# Loop replacements in a nanobody against a cyanovirin-N domain protein from *Trametes cubensis*

## The target surface under the binder

The target is a cyanovirin-N domain-containing protein from the fungus *Trametes cubensis*. The binder covers a face built mainly from helices. Val31, Leu32 and Ile80 offer nonpolar contact, Gly35 leaves room for a neighbour, and Ser38, Gln39, Thr74 and Thr77 add polar groups. Glu69 and Glu81 bring negative charge. Structures and binding outcomes alike are computed here; none has been measured.

Target sequence: MALVISLRVTASPGNAATCYHASKCSYCETVLSMGSASQWFCGNGYWQRSASFPWGYGHITLDGSFNAELDCVTAFTAIIEQCYGNQDGGINTYSDNGHNARLDVNFCNCE

The binder is a nanobody, numbered sequentially along the chain shown.

Starting design: DVQLQASGGGSVQAGGSLRLSCVASQNIFAIIFMGWYRQVPGSQRERVALINFNYLIYAGSVEGRFTISRDNAKNSIYLQMNNLKPEDSAVYYCRAFGDGSYWGQGTQVTVSS

Co-folded model of the target and the binder:
């Protein structure tokens, strides 16, 4: 009965984010601030290994690595594009050419 | 509040080119994400090309054929579409993403065999 072979071969370029609400959020960064965060984080090479940084009211956490700087920006941008406004953050998972990454970007000061 | 006006659509034969333009009203200084999306009836809008500051991000299906650019003096973004294929036929929308999501009116692109 496994009629559907759901081989989600996700050499994921980071195009899809999973948005989340966090508990007891207060202040949030602006989208301009989060856009600057994507440039700062990815542009300074933090895509190359696991990293965790506060960013204003928010937080950026990477488990793993990306294959290239543009892949980092693409994944980060997708989180902002898809999650900012009604959600407190997002997660983007990435797998390409032996690199696996889980990027978690929280826009807000949450418990 | 940002208003976006998209133009430049039309009908072309496969292999042809079109250039889309999108003019934004004032107050785009806080907008950092700008781009083009497309939609066929019955489907969700699909991201085609996006500018994140200095980074240009393309859908795989258009990479190498489409080029997004920005002219800050004219508050405009452009989409140069070369080597057009029938599957590129869609309504194309520009978007500016700042404190809110602002969409332009669509412009129809039709590519015939």
């Amino acid at each position: 009965m496994a009629l559907v072979i759901s081989l989600r071969v996700t050499a994921s370029p980071g195009n899809a984010a999973t948005c989340y609400h966090a508990s007891k959020c207060s202040y949030c960064e602006t989208v301009l601030s989060m856009g600057s965060a994507s440039q700062w984080f990815c542009g300074n090479g933090y895509w190359q290994r696991s990293a965790s940084f506060p960013w204003g009211y928010g937080h950026i956490t990477l488990d793993g690595s990306f294959n290239a700087e543009l892949d980092c920006v693409t994944a980060f941008t997708a989180i902002i594009e898809q999650c900012y406004g009604n959600q407190d953050g997002g997660i983007n998972t990435y797998s390409d050419n032996g690199h696996n990454a889980r990027l978690d970007v929280n826009f807000c000061n949450c418990e | 509040d940002v208003q976006l006006q998209a133009s430049g659509g039309g009908s072309v034969q496969a292999g042809g080119s079109l250039r889309l333009s999108c003019v934004a009203s004032q107050n785009i200084f806080a907008i950092i994400f700008m781009g083009w999306y497309r939609q066929v009836p019955g489907s969700q809008r699909e991201r085609v090309a996006l500018i994140n500051f200095n980074y240009l991000i393309y859908a795989g299906s258009v990479e190498g054929r489409f080029t997004i650019s920005r002219d800050n003096a004219k508050n405009s973004i452009y989409l140069q579409m070369n080597n057009l294929k029938p599957e590129d036929s869609a309504v194309y929308y520009c978007r500016a993403f700042g404190d809110g999501s602002y969409w332009g009116q669509g412009t129809q692109v039709t590519v015939s065999s």

In the starting model, the binder's CDR1 places Ile32 and Phe33 against the helices, while CDR2 contributes Asn52, Phe53, Tyr55 and Ile57. Phe97 of CDR3 sits near target residues Val31, Ile80, Glu81 and Tyr84. Framework residues Tyr37 and Arg47 both engage target Glu81. This design is the first current lead.

## CDR2 and its aromatic neighbours

The first design combines Leu50Tyr in CDR2 with Phe97Leu in CDR3. Seemingly, the double variant's predicted affinity for the target is lower than that of the current lead, which therefore stays. Tyr50 gains contact with target Glu81, where Leu50 had only a loose approach. Leu97 keeps Val31 and Ile80 but gives up Glu81 and Tyr84. The smaller, non-aromatic side chain at 97 may cost contact area, though the two changes are not separated.

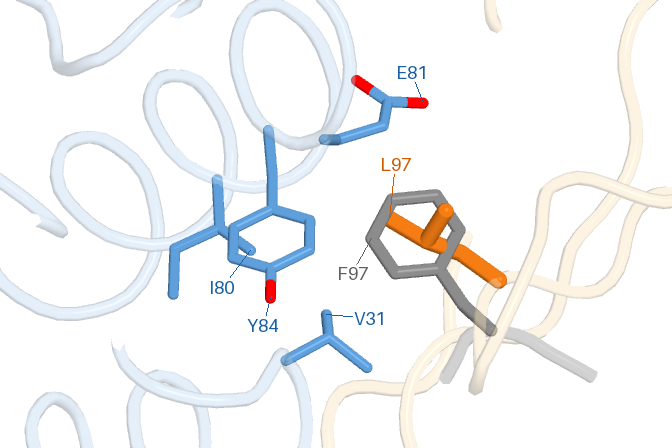
Phe97Leu, with the old side chain in gray, the new one in orange and target residues Val31, Ile80, Glu81 and Tyr84 in blue. The close-ups each come from a single predicted structure, whose polar contacts are dashed; only those that persist from model to model count as bonds in the text.

The next design carries Phe53Glu and Tyr55Phe, both in CDR2. Benchmarked against the current lead, it ranks far lower for predicted binding and is set aside. Phe53 had rested on target Gln39; Tyr55 had touched Gln39, Glu69, Leu70 and Val73 and hydrogen-bonded to Glu69. The variant yields no dependable arrangement, so its new contacts cannot be read. Phe55 lacks the hydroxyl needed for that hydrogen bond, and Glu53 adds negative charge; either could contribute.

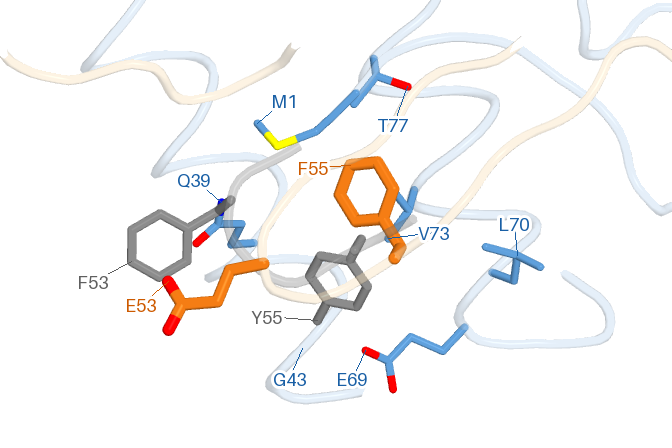
Phe53Glu and Tyr55Phe, shown with target residues Gln39, Glu69, Leu70 and Val73.

Four replacements follow together: Phe33Tyr in CDR1, and Phe53Leu, Tyr55His and Leu56Arg in CDR2. For predicted binding to the target, the set is strongly detrimental, and the current lead is unchanged. Phe33 had packed against target Gly35, Thr77 and Ile80, and Tyr55 had held its contacts around Glu69; Leu56 had only brushed Leu70. No reliable placement emerges for the new side chains. Added polarity at 33 may suit its nonpolar surroundings poorly, but four simultaneous changes prevent assigning the loss.

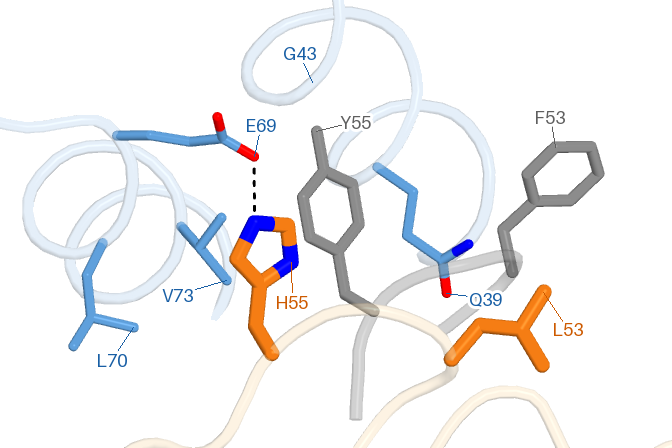
Tyr55His and Phe53Leu, shown with target residues Gln39, Glu69, Leu70 and Val73.

Leu50Ile and Asn52Ser, again in CDR2, make up the next design. In the presence of this pair, binding to the target is predicted to be diminished, and the lead remains in place. Asn52 had hydrogen-bonded to target Ser38, Gln39 and Thr77; Ser52 retains only a loose approach to Thr77. Ile50 has no lasting contact. The shorter serine probably forfeits useful polar contacts, and new contacts from Ile32, Phe33 and Ile57 do not offset the predicted loss.

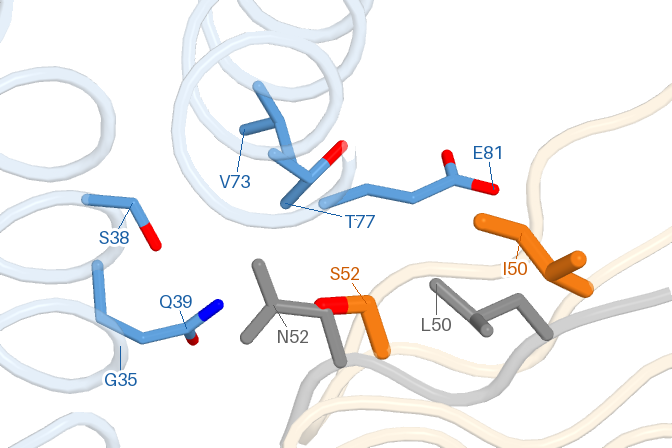
Asn52Ser and Leu50Ile, shown with target residues Ser38, Gln39, Thr77 and Glu81.

## CDR1 and CDR2 across the helices

The next design changes Asn52Leu and Asn54Lys in CDR2. The pair may render the binder, relative to the current lead, more potent at binding the target, as far as prediction goes; both replacements are carried forward. Asn52's hydrogen bonds disappear, but Leu52 packs against target Val73, Thr74 and Thr77. Lys54, where asparagine had no lasting contact, comes loosely near Glu69. Leucine's nonpolar side chain plausibly suits Val73 and the threonine methyl groups. The whole pose also shifts, with Phe33 and Tyr37 changing partners, so the gain cannot be credited to one residue.

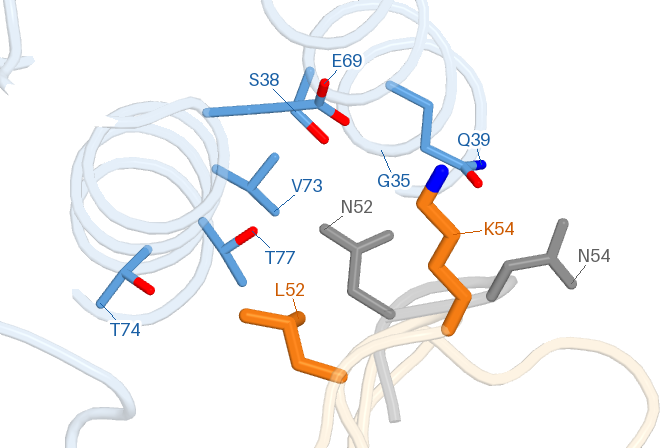
Asn52Leu and Asn54Lys, shown with target residues Gln39, Glu69, Val73, Thr74 and Thr77.

Four replacements are now added: Ile31Phe and Ile32Ala in CDR1, Phe53Gly in CDR2 and Gly100Arg in CDR3. It is through this set that the binder is modified, and its predicted affinity for the target rises; all four enter the current lead. Ala32 touches target Val31 as well as Leu32, while Phe31 approaches Leu32 loosely. Gly53 surrenders most of Phe53's contact with Gly35, Gln39 and Val73, and Arg100 finds no stable partner. The pose shifts again, returning Tyr37 and Arg47 to Glu81. Their polar and charged contacts there may help, but the set remains unseparated.

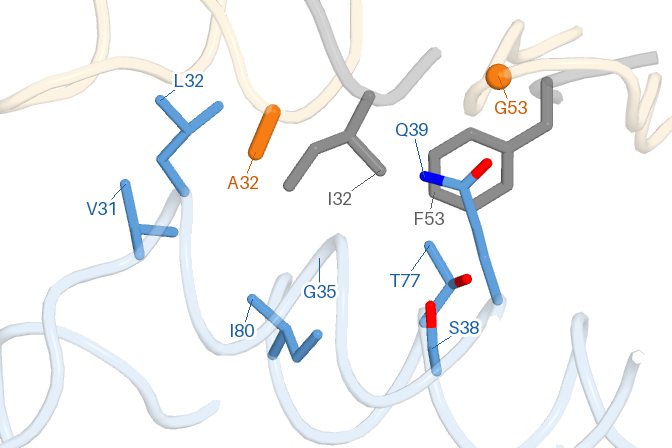
Ile32Ala and Phe53Gly, shown with target residues Val31, Leu32, Gly35, Gln39 and Thr77.

The following design pairs Leu50Ala in CDR2 with Phe97Trp in CDR3. Seemingly, its predicted affinity for the target is lower than the current lead's, and neither replacement is kept. Trp97 reaches target Val31, Ile80 and Glu81, whereas Phe97 in this lead packs only against Glu81. Ala50 loses Leu50's loose approach to Thr77 and Glu81, and Ala32 loses Val31. The broader tryptophan contact does not explain the poorer ranking.

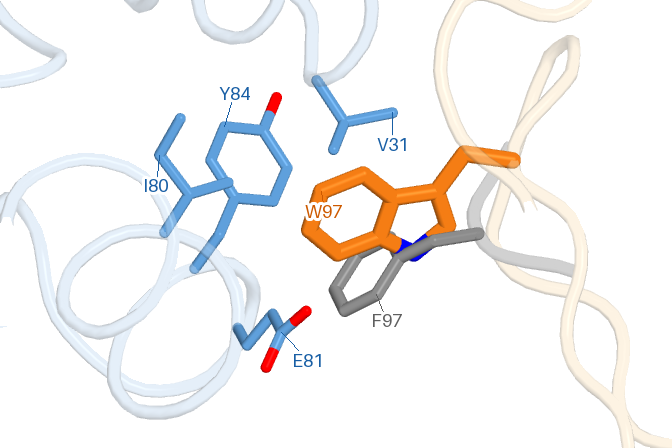
Phe97Trp, shown with target residues Val31, Ile80, Glu81 and Tyr84.

Phe29Ser in CDR1 and Leu56Pro in CDR2 come next. Benchmarked against the current lead, this variant ranks higher for predicted binding, and both replacements are retained. Directly, little changes: residue 29 still only grazes target Leu32, and residue 56 only grazes Leu70. Elsewhere, the binder's Tyr37 gains Leu7, and Gln44 gains Ser6 and Leu7. The contacts give no clear reason why these two replacements should produce that change.

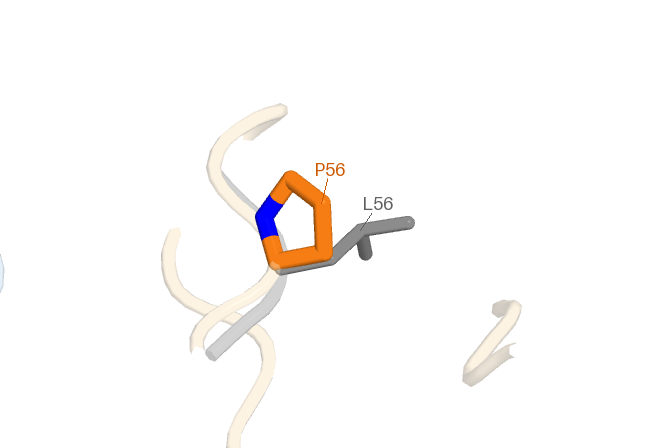
Leu56Pro, with no target residue close enough to be drawn.

## Side chains facing the helical surface

Lysine is placed at two aromatic positions in the next design: Phe33Lys in CDR1 and Phe97Lys in CDR3. For predicted binding to the target, the pair is strongly detrimental, so the lead is kept. Phe33 had packed against target Thr77, Ile80 and Glu81, and Phe97 against Glu81. The double variant has no trustworthy pose. Although Glu81 carries the opposite charge, replacing two nonpolar rings with charged chains may sacrifice too much hydrophobic contact.

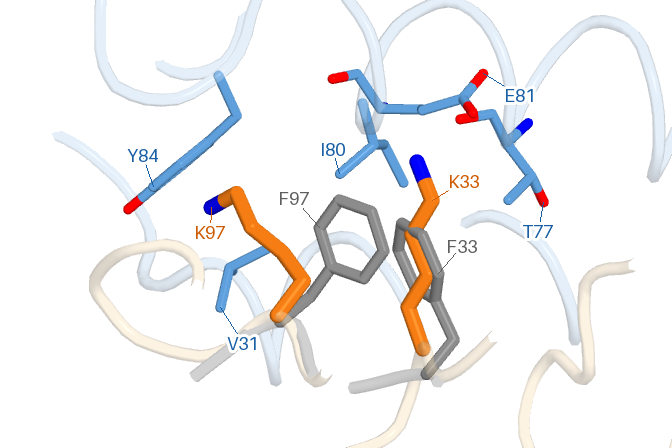
Phe33Lys and Phe97Lys, laid onto the earlier design's pose with target residues Val31, Thr77, Ile80 and Glu81.

The next design joins Phe33Arg in CDR1 and Tyr55Glu in CDR2 with Arg95Asn and Gly98Gln in CDR3. In the presence of all four, predicted binding to the target appears greatly diminished, and none is carried forward. The lead's Phe33 and Tyr55 both have substantial contacts, while Arg95 and Gly98 make only loose ones. The variant's own contacts remain unresolved. Glu55 would bring negative charge near target Glu69, a likely source of repulsion, but the other three changes may matter too.

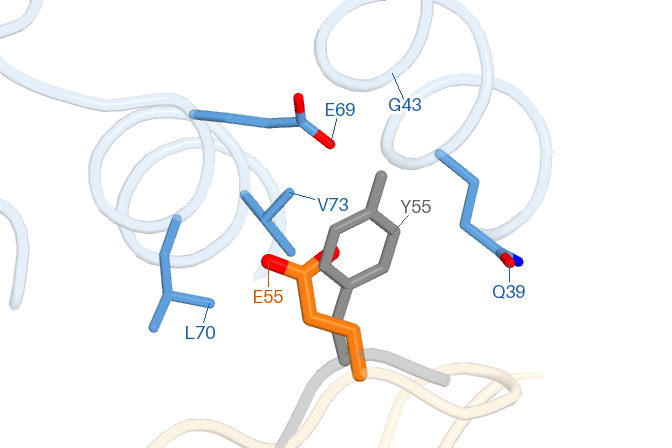
Tyr55Glu, laid onto the earlier design's pose with target residues Gln39, Glu69, Leu70 and Val73.

Leu52Arg and Lys54Asn return to the middle of CDR2. The pair may render the binder, relative to the current lead, far less potent at binding the target, according to the prediction; the lead stands. Leu52 packs against target Gly35, Gln39 and Thr77, while Lys54 lies loosely near Gln39. The modelled variant does not settle convincingly. A charged arginine is probably a poor substitute for leucine's nonpolar contact, though the simultaneous loss of lysine clouds the comparison.

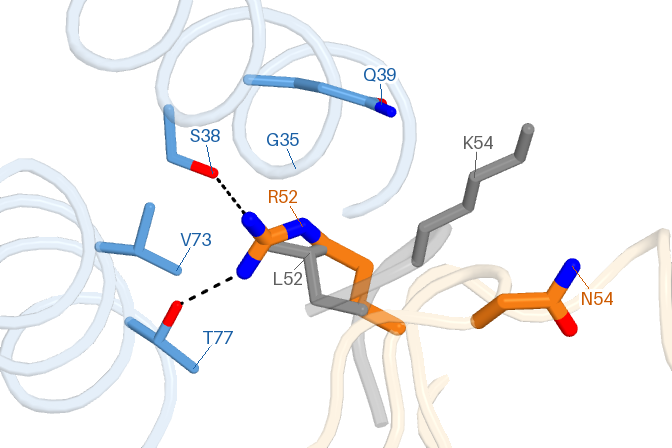
Leu52Arg and Lys54Asn, shown with target residues Gly35, Gln39, Val73 and Thr77.

Phe33His in CDR1 and Tyr55Asn in CDR2 are tested together. It is through this pair that the binder is modified, and its predicted affinity for the target falls sharply; the lead is unaltered. Phe33's contacts with target Thr77, Ile80 and Glu81 and Tyr55's broad contact around Glu69 can no longer be placed with confidence. Histidine is more polar than phenylalanine, and asparagine lacks tyrosine's aromatic ring, so both changes could weaken packing.

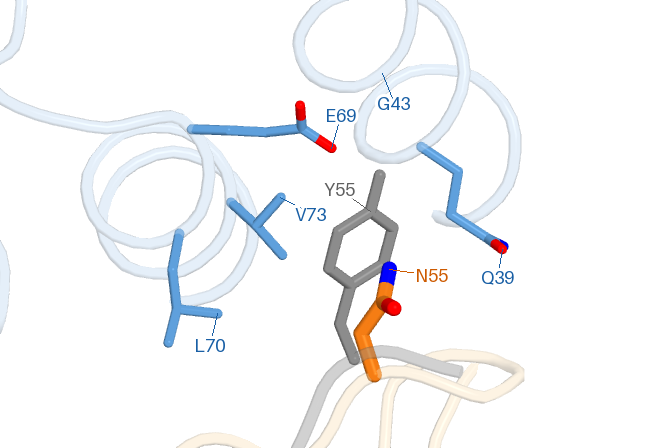
Tyr55Asn, laid onto the earlier design's pose with target residues Gln39, Glu69, Leu70 and Val73.

## Loop edges and supporting positions

Ser29Gly and Ala32Val in CDR1 are combined with Leu50Gln and Leu52His in CDR2. Seemingly, the variant's predicted affinity for the target is lower than the current lead's, and the four changes are dropped. His52 preserves contact with target Gly35, Gln39 and Thr77 and adds hydrogen bonds to Ser38, Thr77 and the backbone of Gly35. Arg95 also gains a salt bridge with Glu81. Yet Val32 loses Leu32, Phe33 loses Ile80, and Tyr37 loses its hydrogen bond to Glu81. These losses may outweigh the new polar contacts.

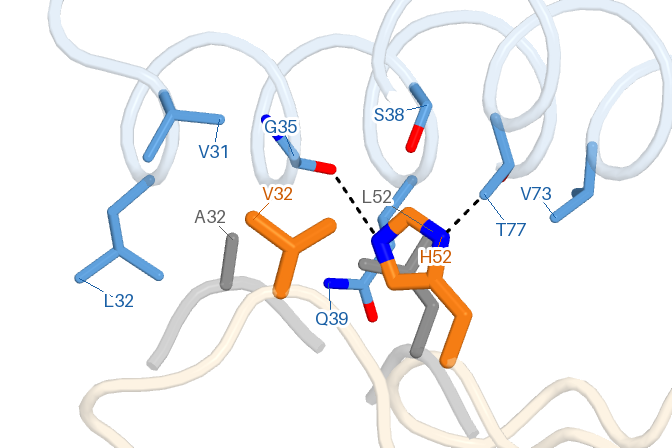
Leu52His and Ala32Val, shown with target residues Val31, Leu32, Gly35, Ser38 and Thr77.

The next design contains Ala30Met in CDR1 and Gly98Trp in CDR3. Benchmarked against the current lead, it ranks lower for predicted binding and is not adopted. Met30 remains loosely near target Leu32, as Trp98 does near Val31, despite their larger side chains. Phe97 exchanges Glu81 for Val31 and Ile80, while Phe33 loses Thr77 and Ile80. That reduced nonpolar contact at Phe33 may contribute to the result.

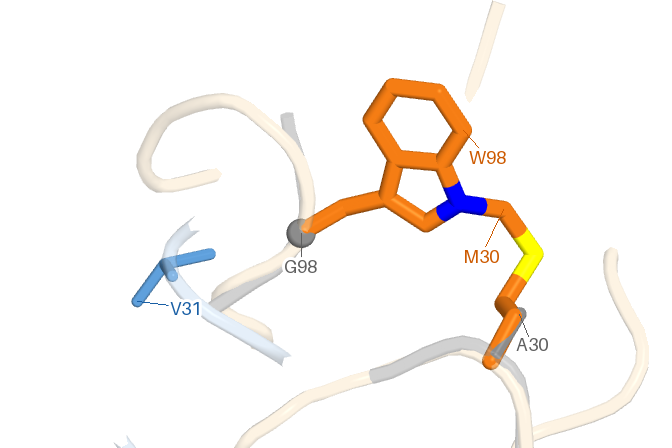
Ala30Met and Gly98Trp, shown with target residue Val31.

Tyr55Phe in CDR2 now appears alongside Phe97Leu in CDR3. For predicted binding to the target, this combination is strongly detrimental, leaving the lead as it was. Tyr55 had joined contact with Gln39, Leu70 and Val73 to a hydrogen bond with Glu69; Phe97 had packed against Glu81. No reliable new interface is available. Phe55 cannot supply the missing hydroxyl, a plausible weakness, but the change at 97 is not isolated.

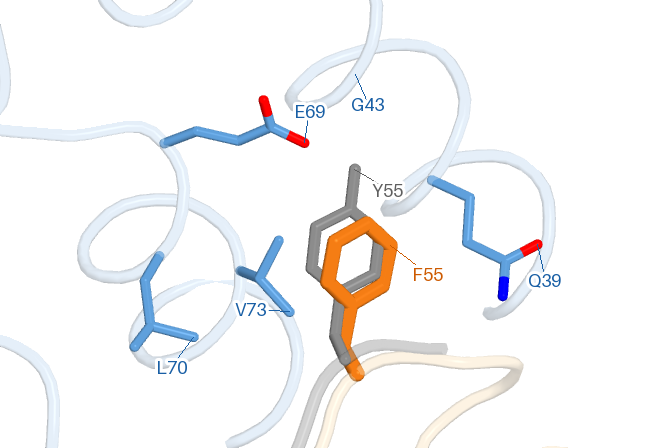
Tyr55Phe, shown with target residues Gln39, Glu69, Leu70 and Val73.

Phe31Trp in CDR1 accompanies Lys54Ser in CDR2. In the presence of this pair, predicted binding to the target appears greatly diminished, so Phe31 and Lys54 remain. Before replacement, Phe31 only grazes target Leu32 and Lys54 only grazes Gln39. The variant has no dependable pose, and such light original contacts do not explain so large a predicted loss.

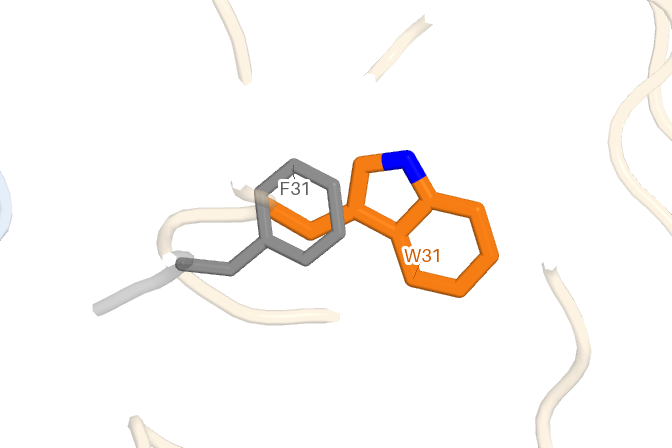
Phe31Trp, with no target residue close enough to be drawn.

## The resulting interface

The overall best is the lead formed when Phe29Ser and Leu56Pro joined the earlier accepted replacements. It is predicted to bind far better than the starting design, and its modelled interface is confident.

Final design: DVQLQASGGGSVQAGGSLRLSCVASQNISAFAFMGWYRQVPGSQRERVALILGKYPIYAGSVEGRFTISRDNAKNSIYLQMNNLKPEDSAVYYCRAFGDRSYWGQGTQVTVSS

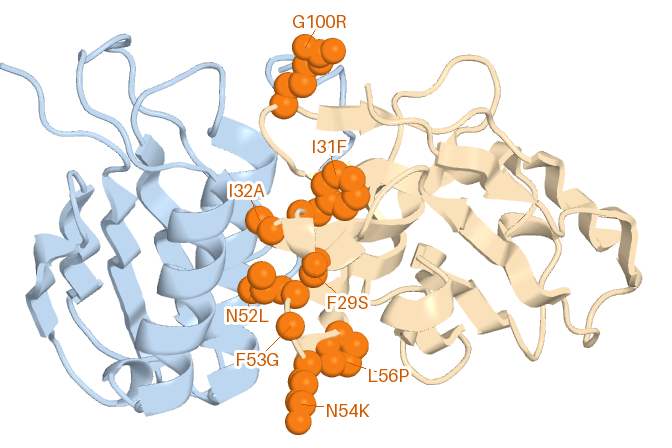
The whole final complex, with the target in pale blue, the binder in pale orange and the side chains that differ from the start as orange spheres.

## What this target wants from a binder

The predictions favor an aromatic, nonpolar Phe33 against target Thr77, Ile80 and Glu81. Tyrosine, lysine, arginine and histidine there all accompany large predicted losses, though always with other changes. Tyr55 is similarly favored: it combines broad contact with a hydrogen bond to Glu69, and no tested substitute, including phenylalanine, matches it in company with its partners.

At 52, leucine is favored beside Gly35, Gln39 and Thr77; serine, arginine and histidine all appear in poorer designs. Phe97 is best left alone on present evidence, since leucine, tryptophan and lysine fare worse in combination, even when tryptophan makes more contacts. Leu50 also appears worth keeping despite its light contact. Ala32 is compatible with Val31 and Leu32, and compact Gly53 is tolerated in the best design, but neither effect is isolated.

The framework needs polar and charged partners as well: Tyr37 and Arg47 engage Glu81, while Glu46 forms a salt bridge with target Arg8. The predictions therefore favor preserving these contacts, keeping nonpolar side chains at 33 and 52, and avoiding negative charge at 55 near Glu69. Extra contacts or hydrogen bonds alone are not a dependable guide to a better predicted binder.